Student: The target is a CdiI immunity protein domain-containing protein from Pseudomonadota.

Target sequence: MMIDSDELTDVAKTLAWYKSNFFEGCEESFVADFMVFCWQAVDPGRVASLDLDDETVDACADMLSELKLFVDERCGEWGAPAFWRRYIDWADYAADFPLDECKLFMRETVGYLEPSFFVFTTTGGTEMRSEAMTIFAEYSQSRKARAAYVRSVIESRLTTDSFYQRSR

Starting minibinder: MSKLQRYVRLEFRRIKVKNAEDKKIVDKIREILEDLNDIERTIEEAIELTEKLENKEVKLEVYKYLFKIQKASGGDTEEIKEKLKEV

Structure prediction before any mutation:
């Protein structure tokens, strides 16, 4: 699995940058980037590999909690922040996130194909492959933690498909 | 310090527990999770202790961390998923 994200190279510096550029009128893409960055910074696979001090982990965790409330109160129903808000609860708490509700984000938000990664991976690679591959290509050069996460999930599904296509 | 021990140390201390009995239970869960030599047995023991928690928010937070620990270790998460849905 390849994870190539400049944001997770220096978490404290990246957090400071996000905080200094965050305000109530931020573009929704920025809010989603920020929330997923904080979420990934406190992930067990990341915390152990990043050698973060307690203070930095606490700051990211506190900020994640603040961003969840901000998204719930101030962000649109069908944008990227709302999608990631649902996805994080699914990923962390096994909260329901039915695929037809996931698809509504793409229907309600013109040009927003990112949720296809979730549909593609949870259907075992049988649905929305073309859309997921488009997102994979678009995210290939991004330094955002959000993009790196999406790439890694798509790539993991593709690796699983390649393995099972070989006879055993 | 293992990857999972570091995660336990950094995240469990953040759980805010007001109930004194629940605090004893969470403290015991933290203690047993420091010994991850047999992670399946340790997680099973932690689940049993988590079921004794009275506060639903604390129970959800502990199950979230156990869920993520089990996922990171490559273990079967189905029992913990069921517990999370029941809270």
């Amino acid at each position: 699995m390849m994870i190539d994200s400049d944001e997770l190279t220096d978490v404290a510096k990246t957090l400071a940058w996000y905080k200094s550029n965050f305000f109530e009128g931020c573009e929704e893409s920025f809010v989603a980037d920020f929330m997923v960055f904080c979420w990934q910074a406190v992930d067990p696979g990341r915390v152990a590999s990043l050698d973060l001090d307690d203070e930095t982990v606490d700051a990211c965790a506190d900020m994640l909690s603040e961003l969840k409330l901000f998204v719930d109160e101030r962000c649109g129903e069908w944008g990227a922040p709302a999608f990631w808000r649902r996805y994080i609860d699914w990923a962390d708490y096994a909260a329901d996130f039915p695929l037809d509700e996931c698809k509504l984000f793409m229907r309600e938000t013109v040009g927003y194909l990112e949720p296809s990664f979730f549909v593609f991976t949870t259907t075992g690679g049988t649905e929305m492959r073309s859309e997921a591959m488009t997102i994979f290509a678009e995210y290939s050069q991004s330094r955002k933690a959000r993009a790196a996460y999406v790439r890694s999930v798509i790539e993991s599904r593709l690796t699983t498909d390649s393995f099972y296509q070989r006879s055993r | 310090m293992s990857k999972l021990q570091r995660y336990v140390r950094l995240e469990f201390r953040r759980i805010k527990v007001k109930n004194a009995e629940d605090k004893k239970i969470v403290d015991k869960i933290r203690e047993i999770l420091e010994d991850l030599n047999d992670i399946e047995r340790t997680i099973e023991e932690a689940i049993e202790l988590t079921e004794k928690l009275e506060n639903k928010e604390v129970k959800l937070e502990v199950y979230k961390y156990l869920f993520k620990i089990q996922k990171a270790s490559g273990g079967d998460t189905e029992e913990i998923k069921e517990k999370l849905k029941e809270v």

Tutor: All structures and binding outcomes here are computer predictions, not measurements.

Student: The first trial changes binder Arg14 to Asn and Lys71 to Met. What do the original residues do?

Tutor: Arg14 forms salt bridges with target Asp58 and Asp62, and Lys71 hydrogen-bonds to the backbone of target Ala91. The pair is predicted to be severely damaging, with no reliable pose. Both edits remove positive charge facing an acidic surface, a plausible cause.

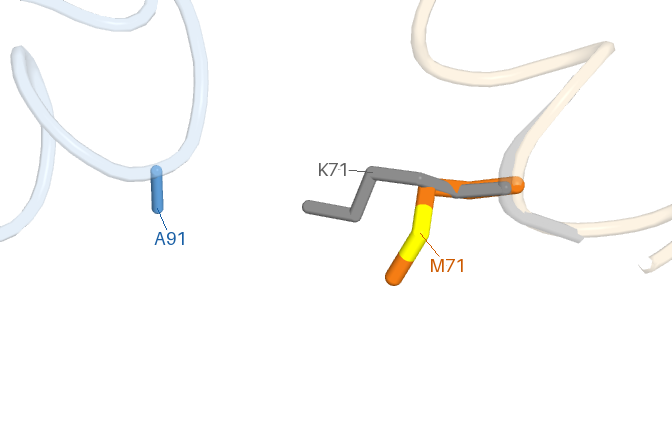
Lys71 to Met near target Ala91, overlaid on the earlier pose, with the old side chain gray, the new one orange and target residues blue. Throughout, dashed lines are the polar contacts of just the one model drawn; the text goes by what most predictions agree on, which may be fewer bonds.

Student: What about Glu61 to Arg, Lys64 to Glu and Lys85 to Tyr?

Tutor: Binder Glu61 hydrogen-bonds to target Tyr93, Lys64 lies against target Asp92 and Tyr93, and Lys85 grazes target Ala94. This set is also predicted to be very damaging. The placement is uncertain, but Glu64 might repel Asp92.

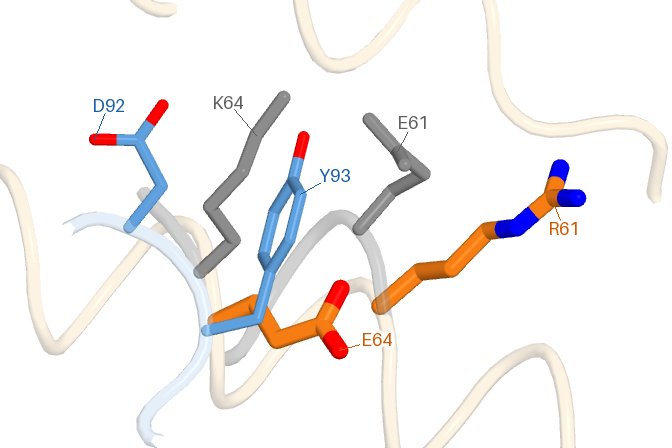
Lys64 to Glu and Glu61 to Arg, with target Asp92 and Tyr93.

Student: And Tyr7 to Trp with Leu60 to Phe?

Tutor: Tyr7 rests on target Pro44, while Leu60 brushes target Tyr93. Together the edits are predicted to be damaging. Both add bulk, but without a dependable pose neither can be singled out.

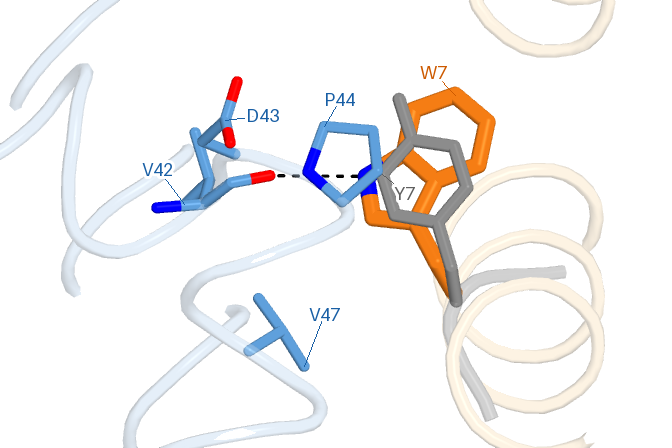
Tyr7 to Trp, with target Val42, Asp43, Pro44 and Val47.

Student: Next come Lys64 to Phe, Lys81 to Phe and Leu84 to Met.

Tutor: Lys64 contacts target Asp92 and Tyr93, Lys81 meets target Ala94, and Leu84 leans on Tyr93. The prediction is heavy damage, with no trustworthy pose. Losing lysines may weaken attraction to this acidic target.

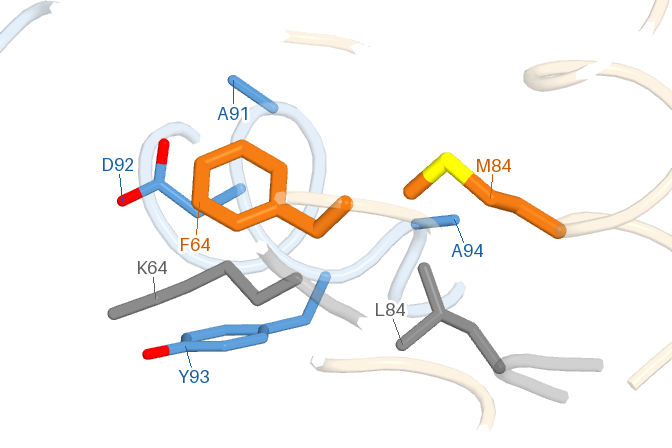
Lys64 to Phe and Leu84 to Met, beside target Ala91 to Ala94.

Student: How about Tyr7 to Val, Leu10 to Asn and Arg14 to Asp?

Tutor: These binder residues line helix 1: Tyr7 on target Pro44, Leu10 on target Asp54 and Val57, and Arg14 paired with target Asp58 and Asp62. The combination is predicted to be highly damaging. No clear pose emerges, though it probably sacrifices nonpolar packing and sets acid against acid.

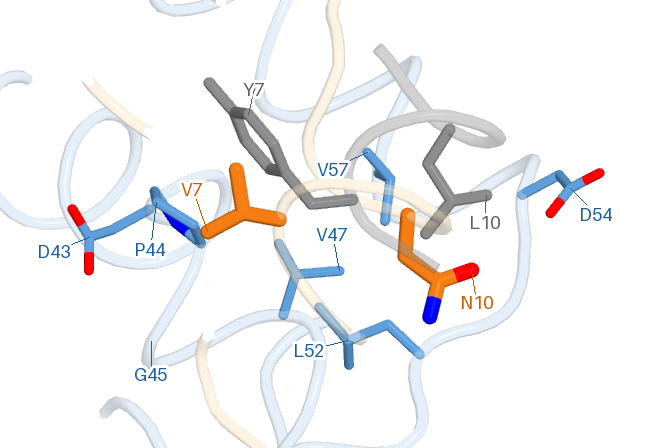
Leu10 to Asn and Tyr7 to Val, overlaid on the earlier pose near target Pro44, Asp54 and Val57.

Student: Suppose we take Lys3 to Tyr, Arg6 to Trp and Phe67 to Met?

Tutor: Lys3 touches target Ala48, and Phe67 target Asp92. Arg6 forms a salt bridge with target Asp51 and a hydrogen bond to the backbone of target Leu52. These edits are predicted to be strongly damaging. The pose is unresolved, but tryptophan cannot replace that salt bridge.

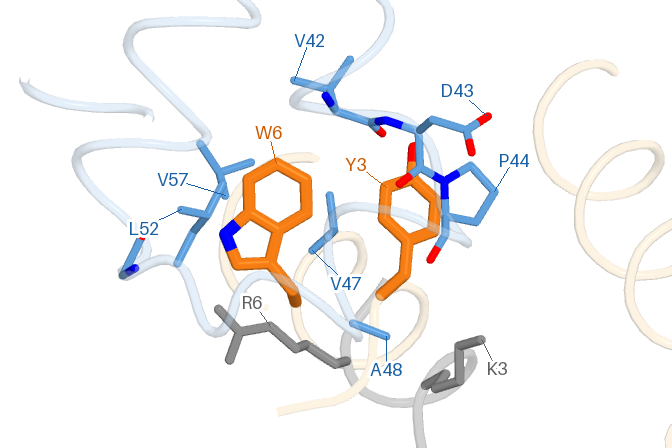
Arg6 to Trp and Lys3 to Tyr, overlaid on the earlier pose near target Ala48, Leu52 and Asp53.

Student: What happens with Phe67 to Leu and Leu84 to Met?

Tutor: Phe67 sits against target Asp92, and Leu84 against target Tyr93. The pair is predicted to be damaging, and no firm pose explains why. The starting design remains the running best.

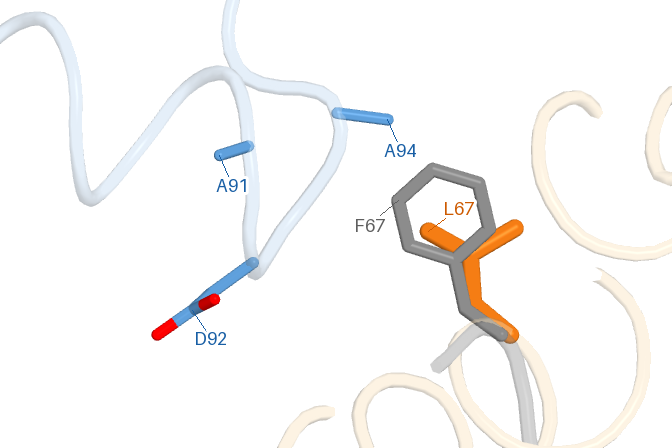
Phe67 to Leu, with target Ala91, Asp92 and Ala94.

Student: Now Tyr7 to Trp, Leu10 to Ile and Glu11 to Met?

Tutor: Tyr7 covers target Pro44, Leu10 meets target Asp54 and Val57, and Glu11 skims target Val42 and Val57. This is predicted to be greatly advantageous, and becomes the running best.

Trp7 spans target Pro44 and Val47 and hydrogen-bonds to the Val42 backbone, which suits a broad ring carrying an NH donor. Ile10 keeps leucine's partners, while Met11 removes a negative charge and lightly touches target Val57 and Ala61. Trp7 also appeared in a losing pair, so it cannot take the credit alone.

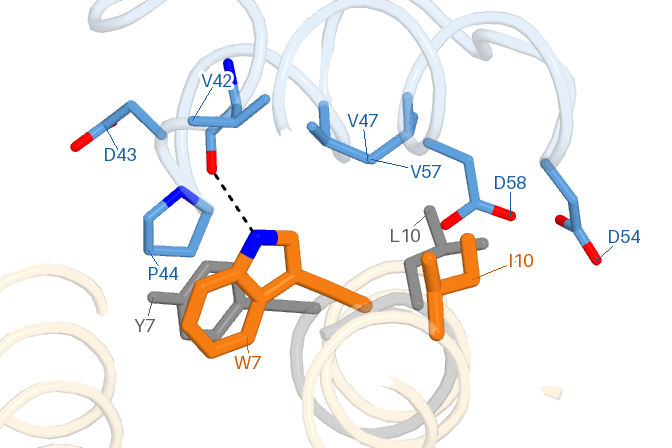
Tyr7 to Trp and Leu10 to Ile, with target Val42, Pro44, Val47, Asp54 and Val57.

Student: From there, what of Met11 to Gln, Ala72 to Ser and Lys85 to Glu?

Tutor: Met11 grazes target Val57 and Ala61, Ala72 rests on target Pro44, and Lys85 just reaches target Ala94. A large, damaging effect is predicted. Ser72 hardly meets Pro44, Glu85 has no lasting contact, and binder Glu61 loses its hydrogen bond to target Tyr93. Polar groups at nonpolar spots, plus the added acid, may be responsible.

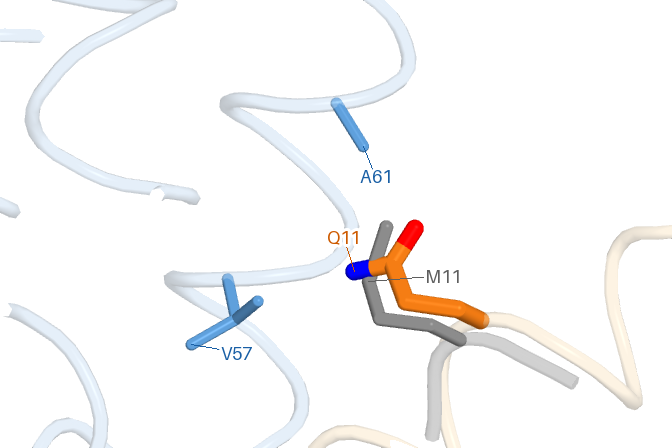
Met11 to Gln, with target Val57 and Ala61.

Student: And Arg6 to Lys, Lys64 to Gln and Glu78 to Ser?

Tutor: In the running best, Arg6 pairs with target Asp54 and bonds to the target's Leu52 backbone. Lys64 lies on target Asp92 and Tyr93, hydrogen-bonding to the latter, close to the binder's own Lys68. Glu78 makes no steady target contact.

The set is predicted to be advantageous and is carried forward. Lys6 keeps the backbone bond and pairs with target Asp51. Gln64 retains its partners, perhaps easing repulsion with Lys68, although Lys68 loses its salt bridge to target Asp43. Ser78 removes an acid without touching the target.

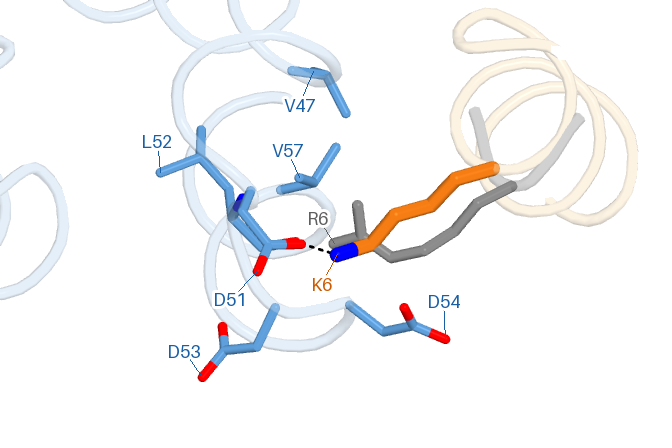
Arg6 to Lys, with target Asp51, Leu52, Asp53 and Asp54.

Student: What about Lys28 to Glu, Leu60 to Phe and Gln64 to Lys?

Tutor: Lys28 has no regular target partner, Leu60 now packs against target Tyr93, and Gln64 contacts target Asp92 and hydrogen-bonds to Tyr93. The edits are predicted to be damaging. Phe60 loses touch with the target, and Lys64 keeps only its packing against Tyr93, suggesting a poorer fit around that ring.

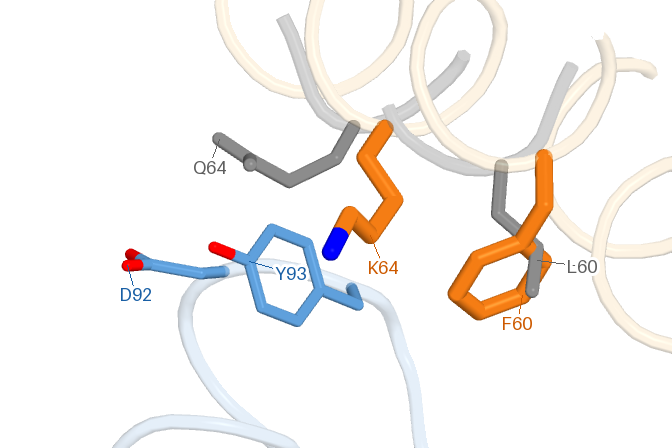
Gln64 to Lys and Leu60 to Phe, with target Asp92 and Tyr93.

Student: Then Lys6 to Arg, Leu60 to Arg and Leu84 to Phe?

Tutor: Lys6 engages target Asp51 and Leu52, and both leucines flank target Tyr93. This trial is predicted to be damaging. Arg6 switches its salt bridge to target Asp54, while Arg60 and Phe84 still meet Tyr93. The contacts give no clear reason, but extra positive charge evidently does not guarantee a gain.

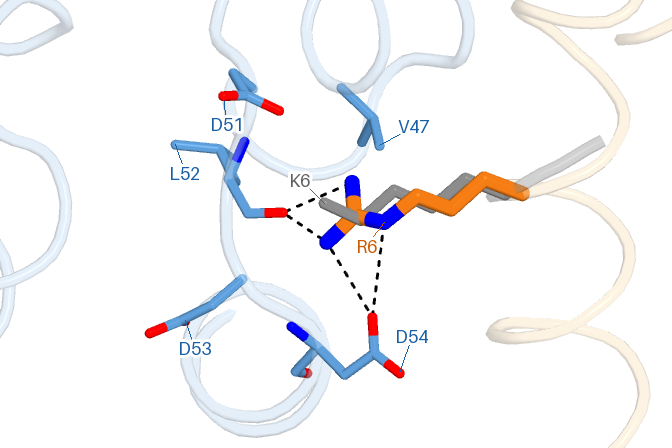
Lys6 to Arg, with target Asp51, Leu52 and Asp54.

Student: How do Arg13 to Gln, Phe67 to Tyr and Leu84 to Gly fare?

Tutor: Arg13 forms salt bridges with target Asp54 and Asp58, Phe67 contacts target Asp92 and Ala94, and Leu84 supports target Tyr93. They are predicted to be deeply damaging. Tyr67 adds contact with Tyr93, but Gln13 and Gly84 both disengage. Lost charge pairing and packing probably outweigh that addition, and glycine may loosen the helix.

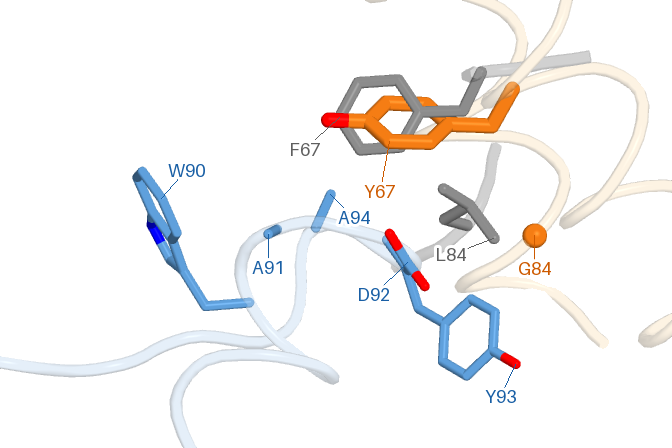
Phe67 to Tyr and Leu84 to Gly, beside target Trp90 to Ala94.

Student: What of Leu4 to Ala with Ile10 to Met?

Tutor: In the running best, Leu4 lies on target Pro44, and Ile10 on target Asp54 and Val57. The damage predicted is large. Ala4 no longer holds Pro44, likely exposing part of that nonpolar patch. Met10 keeps the same partners, though its flexible chain may fit less snugly.

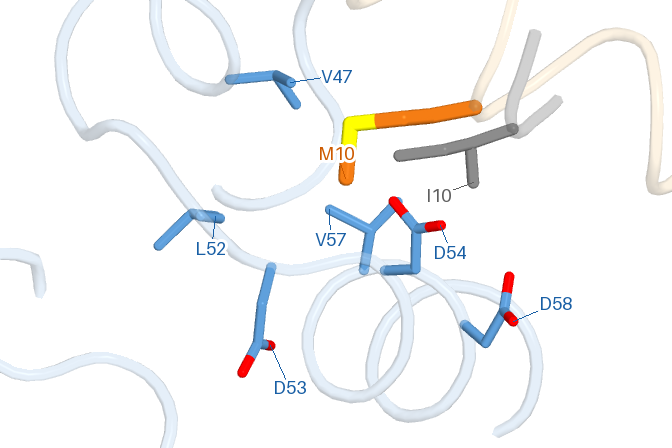
Ile10 to Met, with target Val47, Asp54, Val57 and Asp58.

Student: And Ile10 to Val, Glu61 to Gln and Lys81 to Phe?

Tutor: Ile10 meets target Asp54 and Val57, Glu61 hydrogen-bonds to target Tyr93, and Lys81 touches target Ala94. The trio is predicted to be very damaging. Each replacement keeps those contacts, yet binder Gln64 loses its hydrogen bond to Tyr93, and binder Phe67 leaves target Asp92 and Ala94. The edits may unsettle their neighbours.

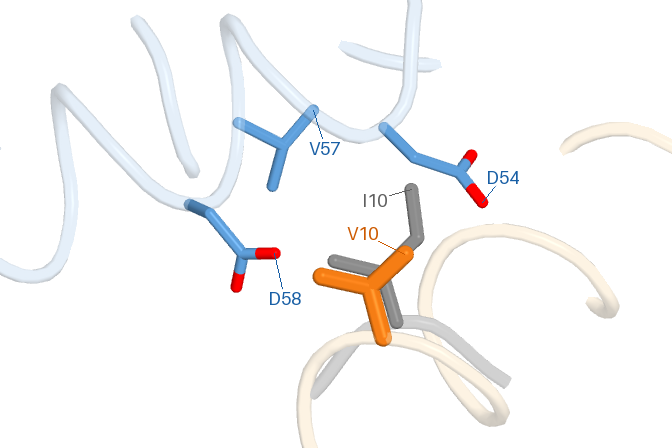
Ile10 to Val, with target Asp54, Val57 and Asp58.

Student: What about Glu61 to Val, Lys68 to Gln and Ala72 to Phe?

Tutor: Glu61 bonds to target Tyr93, Lys68 lies on target Pro44 and pairs with target Asp92, and Ala72 brushes Pro44. These are predicted to be severely damaging. Phe72 reaches target Pro44 and Gly45, but the salt bridge disappears, as do the hydrogen bonds from binder positions 61 and 64 to Tyr93. Added bulk seems a poor trade for those polar links.

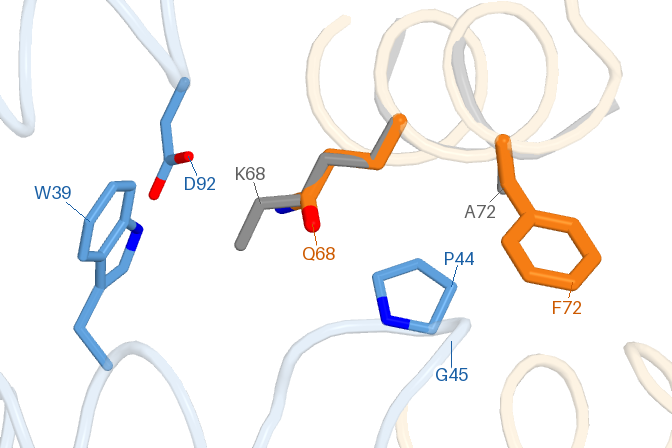
Lys68 to Gln and Ala72 to Phe, with target Trp39, Pro44, Gly45 and Asp92.

Student: And Phe67 to Leu with Lys85 to Arg?

Tutor: Phe67 contacts target Asp92 and Ala94, while Lys85 skims target Ala94 and Asp96. The pair is predicted to be advantageous and becomes the running best. Leu67 only grazes target Ala91 and Asp92, but binder Arg85 and Leu84 now settle against Ala94. The smaller residue may let helix 5 approach, although Leu67 also belonged to a losing pair, with Met84 in the starting design.

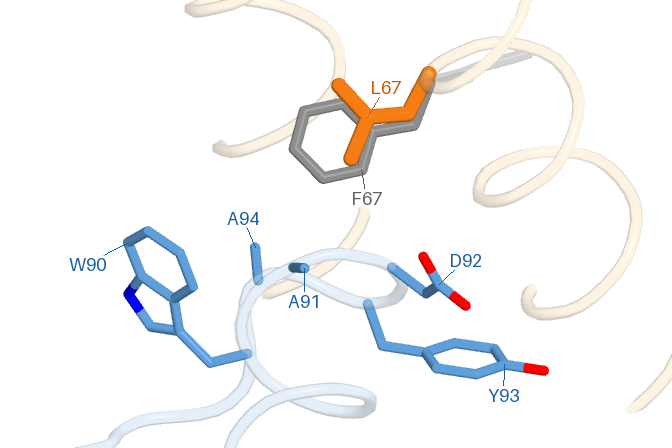
Phe67 to Leu, beside target Trp90 to Ala94.

Student: Which design is best overall?

Tutor: That one, with a confidently modelled interface and predicted binding far better than the start's. It carries Lys6, Trp7, Ile10, Met11, Gln64, Leu67, Ser78 and Arg85.

Final sequence: MSKLQKWVRIMFRRIKVKNAEDKKIVDKIREILEDLNDIERTIEEAIELTEKLENKEVKLEVYQYLLKIQKASGGDTSEIKEKLREV

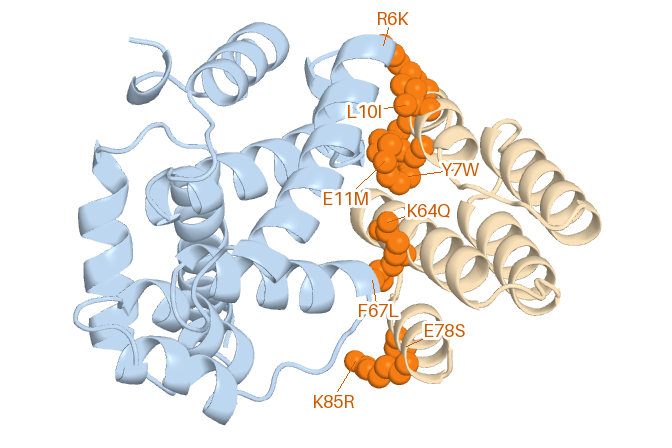
The final complex, with the target pale blue, the binder pale orange and side chains that differ from the start as orange spheres.

Student: So what does this target want from a binder?

Tutor: The predictions favor positive charges placed around nonpolar packing. On binder helix 1, Lys6, Arg9, Arg13 and Arg14 meet the target's acidic stretch of Asp51, Asp54, Asp58 and Asp62. Trp7 covers target Pro44 and Val47 and bonds to the Val42 backbone, while Ile10 fits against target Val57.

On binder helix 4, Lys68 pairs with target Asp92, Lys71 bonds to the target's Ala91 backbone, and small Ala72 rests on Pro44. Target Tyr93 is surrounded by binder Leu60, Leu84, Gln64 and hydrogen-bonding Glu61, with Lys81 and Arg85 against target Ala94.

Since edits came in groups, individual preferences remain inferences. The predictions argue against removing the salt bridges, adding acids near the target's aspartates, shrinking Leu4 or Leu84, and replacing the leucines around Tyr93 with bulkier residues.